# Shaping a minibinder against NimA

The binder covers a stretch of β-sheet on the nitroimidazole reductase NimA, an Actinomycetes protein of the pyridoxamine 5'-phosphate oxidase superfamily. Nonpolar side chains mingle with charged and polar ones across this surface. The 89-residue minibinder lays its first helix along the strands, and its second helix adds a smaller patch of contact.

Target sequence: MGTGPRRLEELTETEALRLLGEVPLGRVVFTRHALPAIRPVNHIVVDGHVVIRTTVGTVLSTEVSPAGAVVAFEADQLDMDTRLGWSVIVTGMARPVDDPEEAERYKARLLPWVAGGMDQVIRIRPEIVTGFTLVPA

Starting binder: NGGADDLVRWIYRLLLNRAILLLMMYIYALTLSPSKKRSARLIKKVLKKAYKHPKLATMTPDEFAAFVEKVKADLAAEVANDPGSDDDN

All structures and effects described here come from computational prediction, and none has been confirmed by experiment. Each candidate is built on the baseline, the best design up to that point, and compared with it.

## L7→D

Binder L7, in the first helix, rests against target R83. What does L7→D do?

The candidate is predicted to bind more tightly and becomes the baseline. D7 keeps the contact with R83 and adds a salt bridge to it, while binder L15 gains target S87. A polar side chain probably suits this charged neighbor better than leucine.

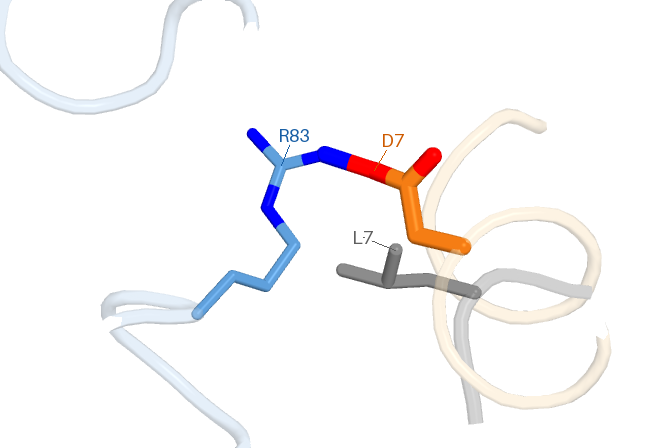
L7→D beside target R83, with the old side chain gray, the new one orange and target residues blue. Throughout, dashed lines are the polar contacts of just the one model drawn; the text goes by what most predictions agree on, which may be fewer bonds.

## I27→E

Farther along the same helix, binder I27 touches target V70. How does I27→E fare next to a valine?

The calculation favors it, and it is kept. E27 still lies against V70 and forms a hydrogen bond to target T31. Glutamate seems to serve both neighbors, with its carbon stem and its polar tip.

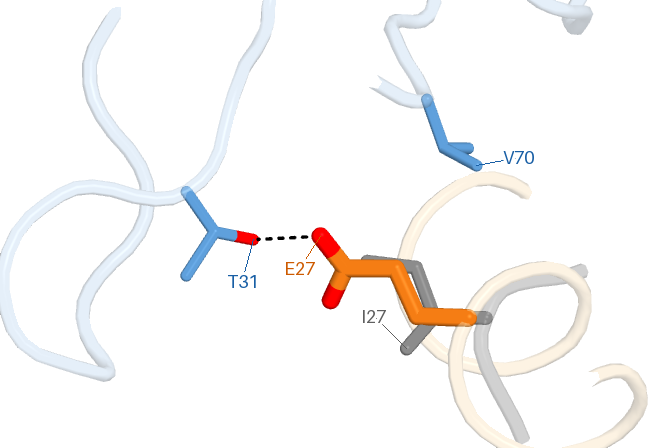
I27→E with target T31 and V70.

## L23→A

Binder L23, in the first helix, nestles among target V29, F30, V70 and V71. What follows from L23→A?

Predicted binding is far weaker, so the baseline stands. The model cannot place this binder reliably, which leaves no new contacts to inspect. At least in this background, the interface may depend on leucine's nonpolar bulk.

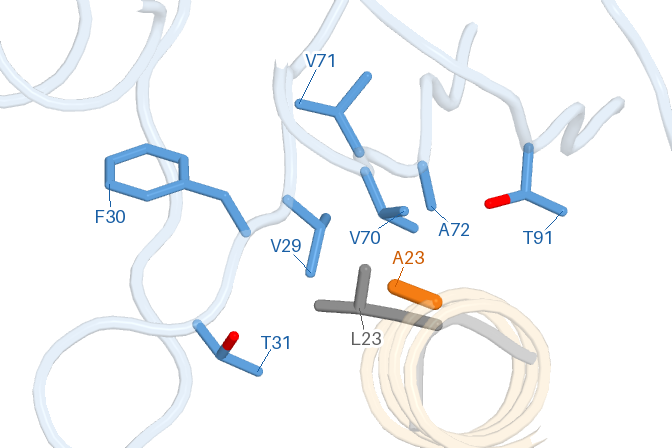
L23→A among target V29, F30, V70 and V71.

## R18→P and M24→F

In the first helix, binder R18 forms a salt bridge with target E10 and leans on F132, while binder M24 touches target P36. What if R18→P and M24→F come together?

The pair is strongly disfavored by the calculation and is dropped, with no trustworthy model of the complex. Proline within a helix is a plausible cause, since it lacks a backbone hydrogen-bond donor, but neither replacement is tested alone.

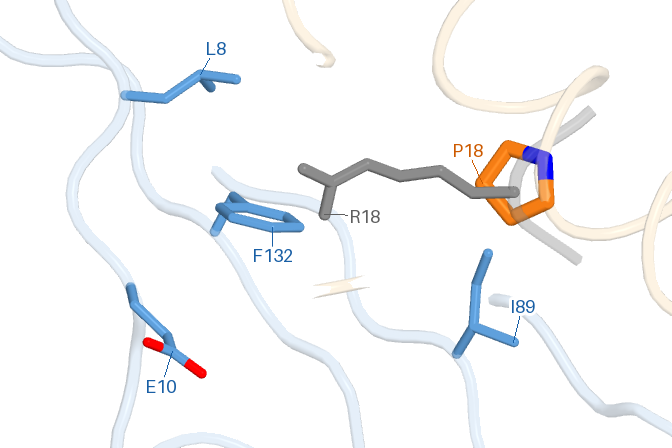
R18→P near target E10 and F132.

## L22→A

Binder L22, in the first helix, contacts target I89, V90, T91 and I128. Does trimming it with L22→A help or hurt?

This candidate is predicted to bind far more tightly and becomes the baseline. A22 touches only T91. In the second helix, binder K44 trades its salt bridge with target E13 for a hydrogen bond to the backbone of V129 and contact with T130. Target E10 now pairs with binder K48 instead of R18. Leucine may have crowded the sheet, and its removal could let the helices settle better.

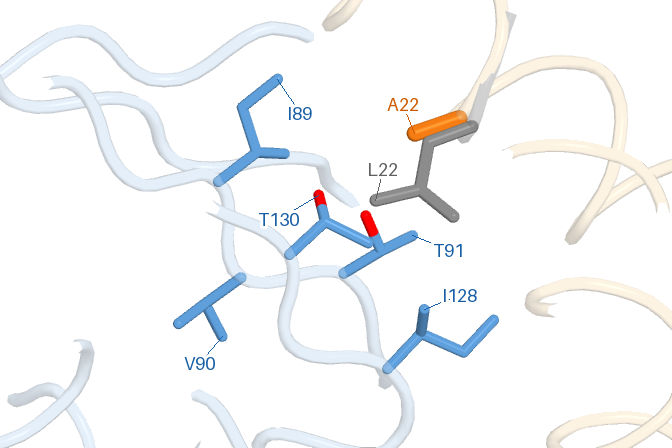
L22→A facing target I89, V90, T91 and I128.

## L15→R

Binder L15, in the first helix, lies over target E74, D76, S87 and F132. What does L15→R bring to this acidic patch?

The replacement is predicted to be neutral and is not kept. R15 forms a salt bridge with D76 but also approaches the positive target R27, so attraction and repulsion may cancel. Binder K44 and K48 also lose their recently gained contacts.

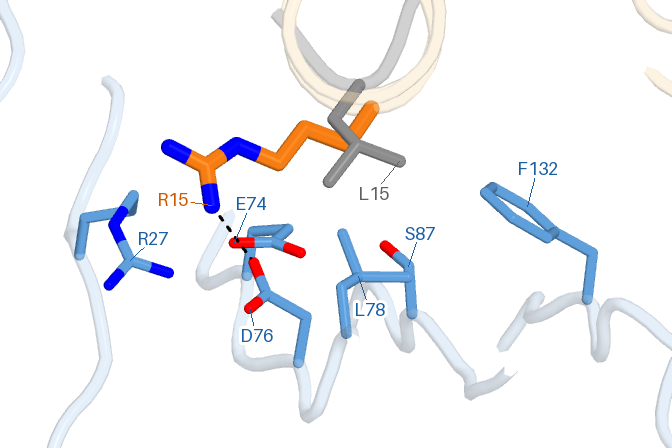
L15→R with target R27, E74 and D76.

## R18→Y

In the present baseline, binder R18 rests on target F132. Is R18→Y a better match for that ring?

The calculation strongly disfavors it, and arginine stays. Y18 touches both F132 and target I89, yet binder K44 loses its hold on target V129 and T130. The rigid ring may disturb how the helices sit, though the contacts do not fully explain so large a drop.

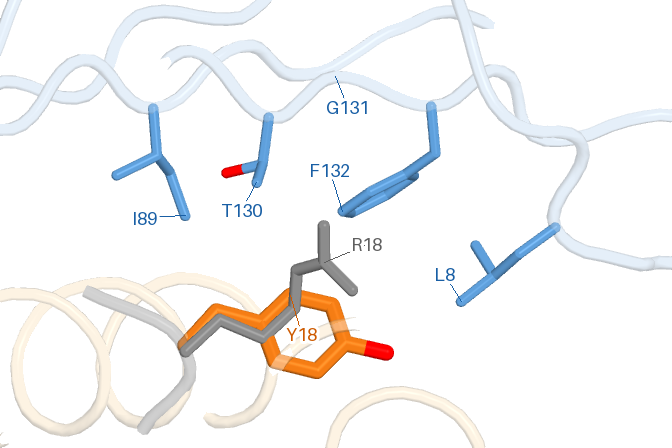
R18→Y near target I89, T130 and F132.

## I11→F and I43→V

Binder I11, in the first helix, meets target L78, F132 and L134. Binder I43, in the second, meets target I128. What comes of combining I11→F with I43→V?

The pair is predicted to be beneficial, and both are carried forward. F11 retains the old partners and extends to target D76 and W86, while V43 stays on I128. Binder D7 gains a salt bridge with target R6, and binder W10 reaches L134. Fuller packing by the ring is a likely contributor, although its effect is not separated from that of V43.

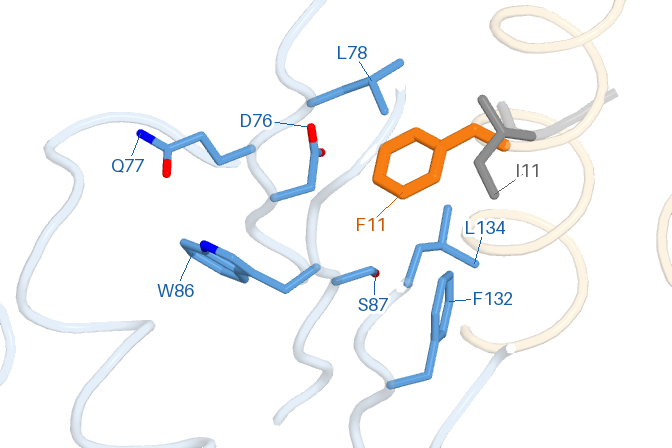
I11→F among target D76, L78, W86, F132 and L134.

## L15→R and E69→G

Binder L15 now touches target E74, D76 and S87, whereas binder E69, in the third helix, has no lasting contact with the target. How do L15→R and E69→G perform together?

Predicted binding is about the same, and neither is adopted. R15 forms salt bridges with both acids but remains near target R27, and G69 finds no steady partner. Hydrogen bonds from binder Y12 to target D76 and binder Y26 to target E127 disappear, perhaps offsetting the gains.

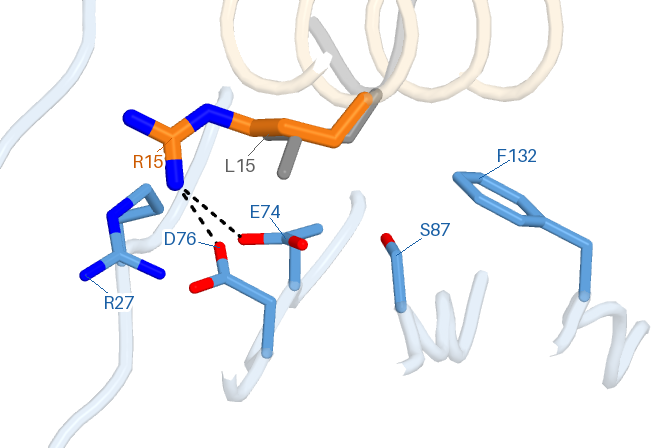
L15→R beside target R27, E74, D76 and S87.

## F11→H

Binder F11 sits against target D76, L78, W86, F132 and L134. What happens with the smaller, more polar ring of F11→H?

The candidate is predicted to bind more weakly and is set aside. H11 keeps only L78, and binder D7 and W10 lose target R6 and L134, respectively. Histidine apparently offers too little nonpolar surface here.

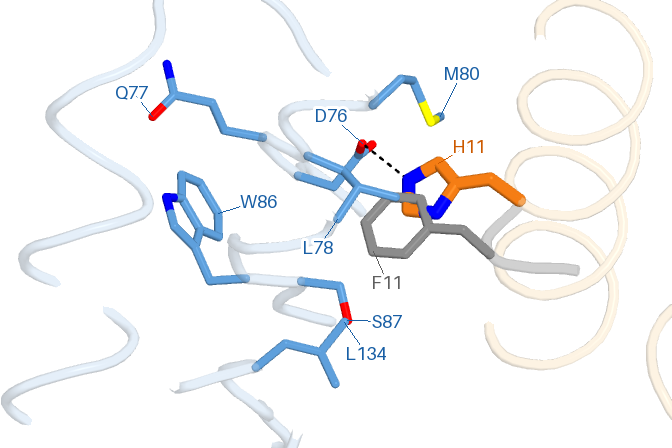
F11→H with target D76, L78, W86 and L134.

## L15→R

Binder L15 still covers target E74, D76 and S87. What does L15→R do on this baseline without E69→G?

The calculation has no clear preference, so leucine remains. R15 again pairs with E74 and D76 close to target R27, and the hydrogen bonds of binder Y12 and Y26 are again lost. This suggests that E69→G was not masking a benefit.

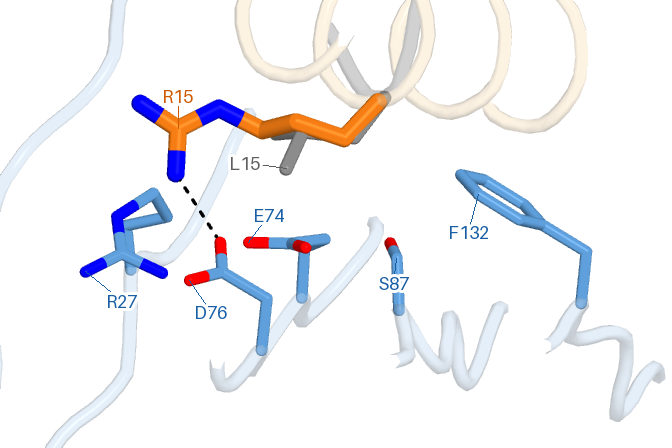
L15→R over target R27, E74 and D76.

## A4→G and D7→Q

Near the start of the first helix, binder A4 only grazes target R83, while binder D7 forms salt bridges with target R6 and R83. What is the effect of A4→G with D7→Q?

Together they are predicted to be neutral, and the baseline is unchanged. G4 still brushes R83, and Q7 rests on it with both salt bridges gone. The earlier gain from aspartate may therefore owe more to polarity than to charge, although the accompanying glycine clouds the comparison.

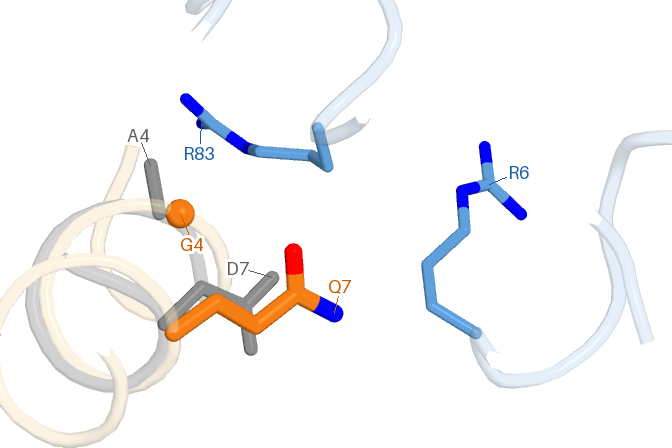
A4→G and D7→Q near target R6 and R83.

## F11→R

The target residues around binder F11 include the acidic D76 as well as L78, W86, F132 and L134. How is F11→R received?

It is predicted to be strongly deleterious, and phenylalanine is retained. R11 touches target L78 and M80 without pairing with D76. As with histidine, binder D7 loses target R6 and binder W10 loses L134. Both results point to a preference for a nonpolar side chain.

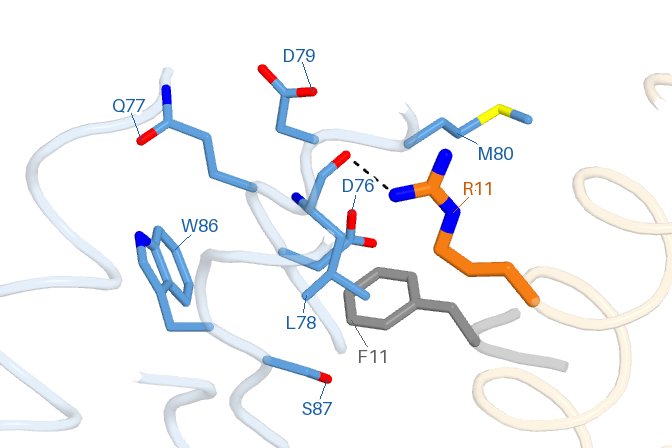
F11→R beside target D76, L78, M80 and W86.

## A40→Y

Binder A40, in the second helix, lies against target I128. What does the larger side chain of A40→Y do?

Weaker binding is predicted, so alanine stays. Y40 leaves I128 and forms a hydrogen bond to target E127, while binder Y26 loses its own bond to that residue. The tyrosine seems to give up a nonpolar contact merely to take over an existing partner.

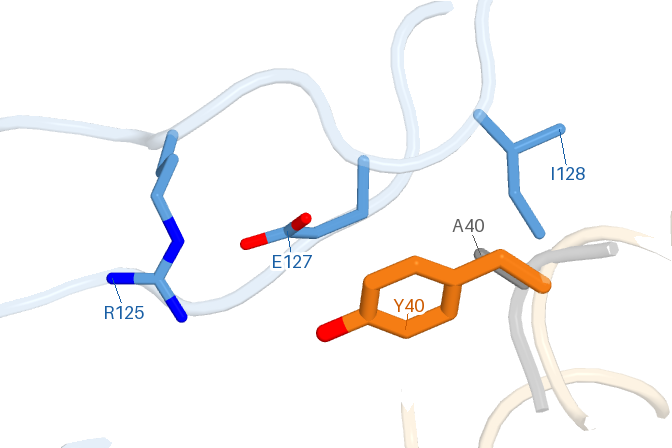
A40→Y with target R125, E127 and I128.

## L23→A

Binder L23 still contacts target V29, F30, V70 and V71. What does L23→A do now that the binder carries F11, A22 and V43?

This time it is predicted to be neutral, and it is not adopted. A23 keeps only V29, while binder A19 gains V29 and binder M24 gains target T31. The intervening replacements may have made the interface less dependent on this leucine. The cost of a replacement can evidently change with its background.

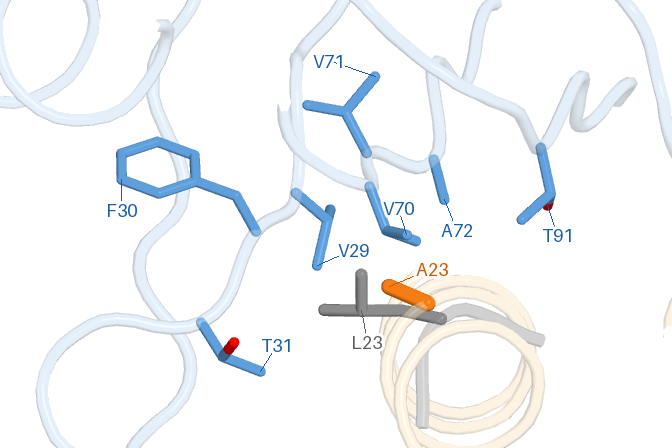
L23→A facing target V29, F30, T31, V70 and V71.

## L15→K

With binder L15 against target E74, D76 and S87, how does the slimmer positive side chain of L15→K fare?

Predicted binding hardly changes, and the baseline holds. K15 forms salt bridges with both acids but sits near target R27, and binder Y12 loses its hydrogen bond to D76. As with arginine, gains and costs appear to balance.

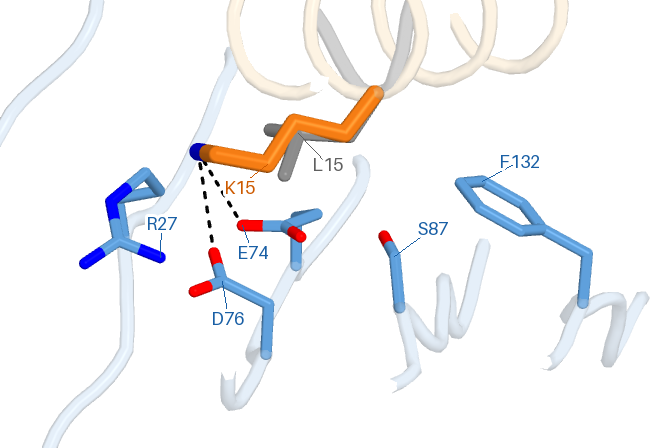
L15→K near target R27, E74 and D76.

## The resulting design

The best design carries L7→D, I11→F, L22→A, I27→E and I43→V. It is predicted to bind far more tightly than the start, and its interface is modelled with confidence.

Final binder: NGGADDDVRWFYRLLLNRAILALMMYEYALTLSPSKKRSARLVKKVLKKAYKHPKLATMTPDEFAAFVEKVKADLAAEVANDPGSDDDN

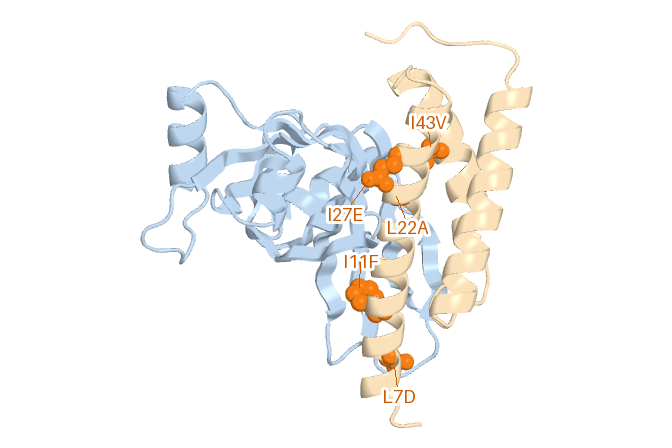
The whole final complex, with the target pale blue, the binder pale orange and side chains that differ from the start as orange spheres.

## What this surface asks of a binder

The predictions favor an interface carried mainly by the binder's first helix. Position 11 does best with a large nonpolar side chain against target L78, W86, F132 and L134. Position 18 favors arginine over tyrosine beside target F132, and position 22 favors a small residue over T91. Leucine at 23 is the safer choice, though its importance depends on the background. Polar residues suit position 7, near the target's arginines, and glutamate suits 27, near target T31. In the second helix, alanine at 40 and valine at 43 fit against target I128.

The calculations argue against histidine or arginine at 11, tyrosine at 18 or 40, leucine at 22 and, less certainly, proline within the first helix. A positive charge at 15 brings no predicted gain, so a new salt bridge should be weighed against nearby like charges and the hydrogen bonds it displaces.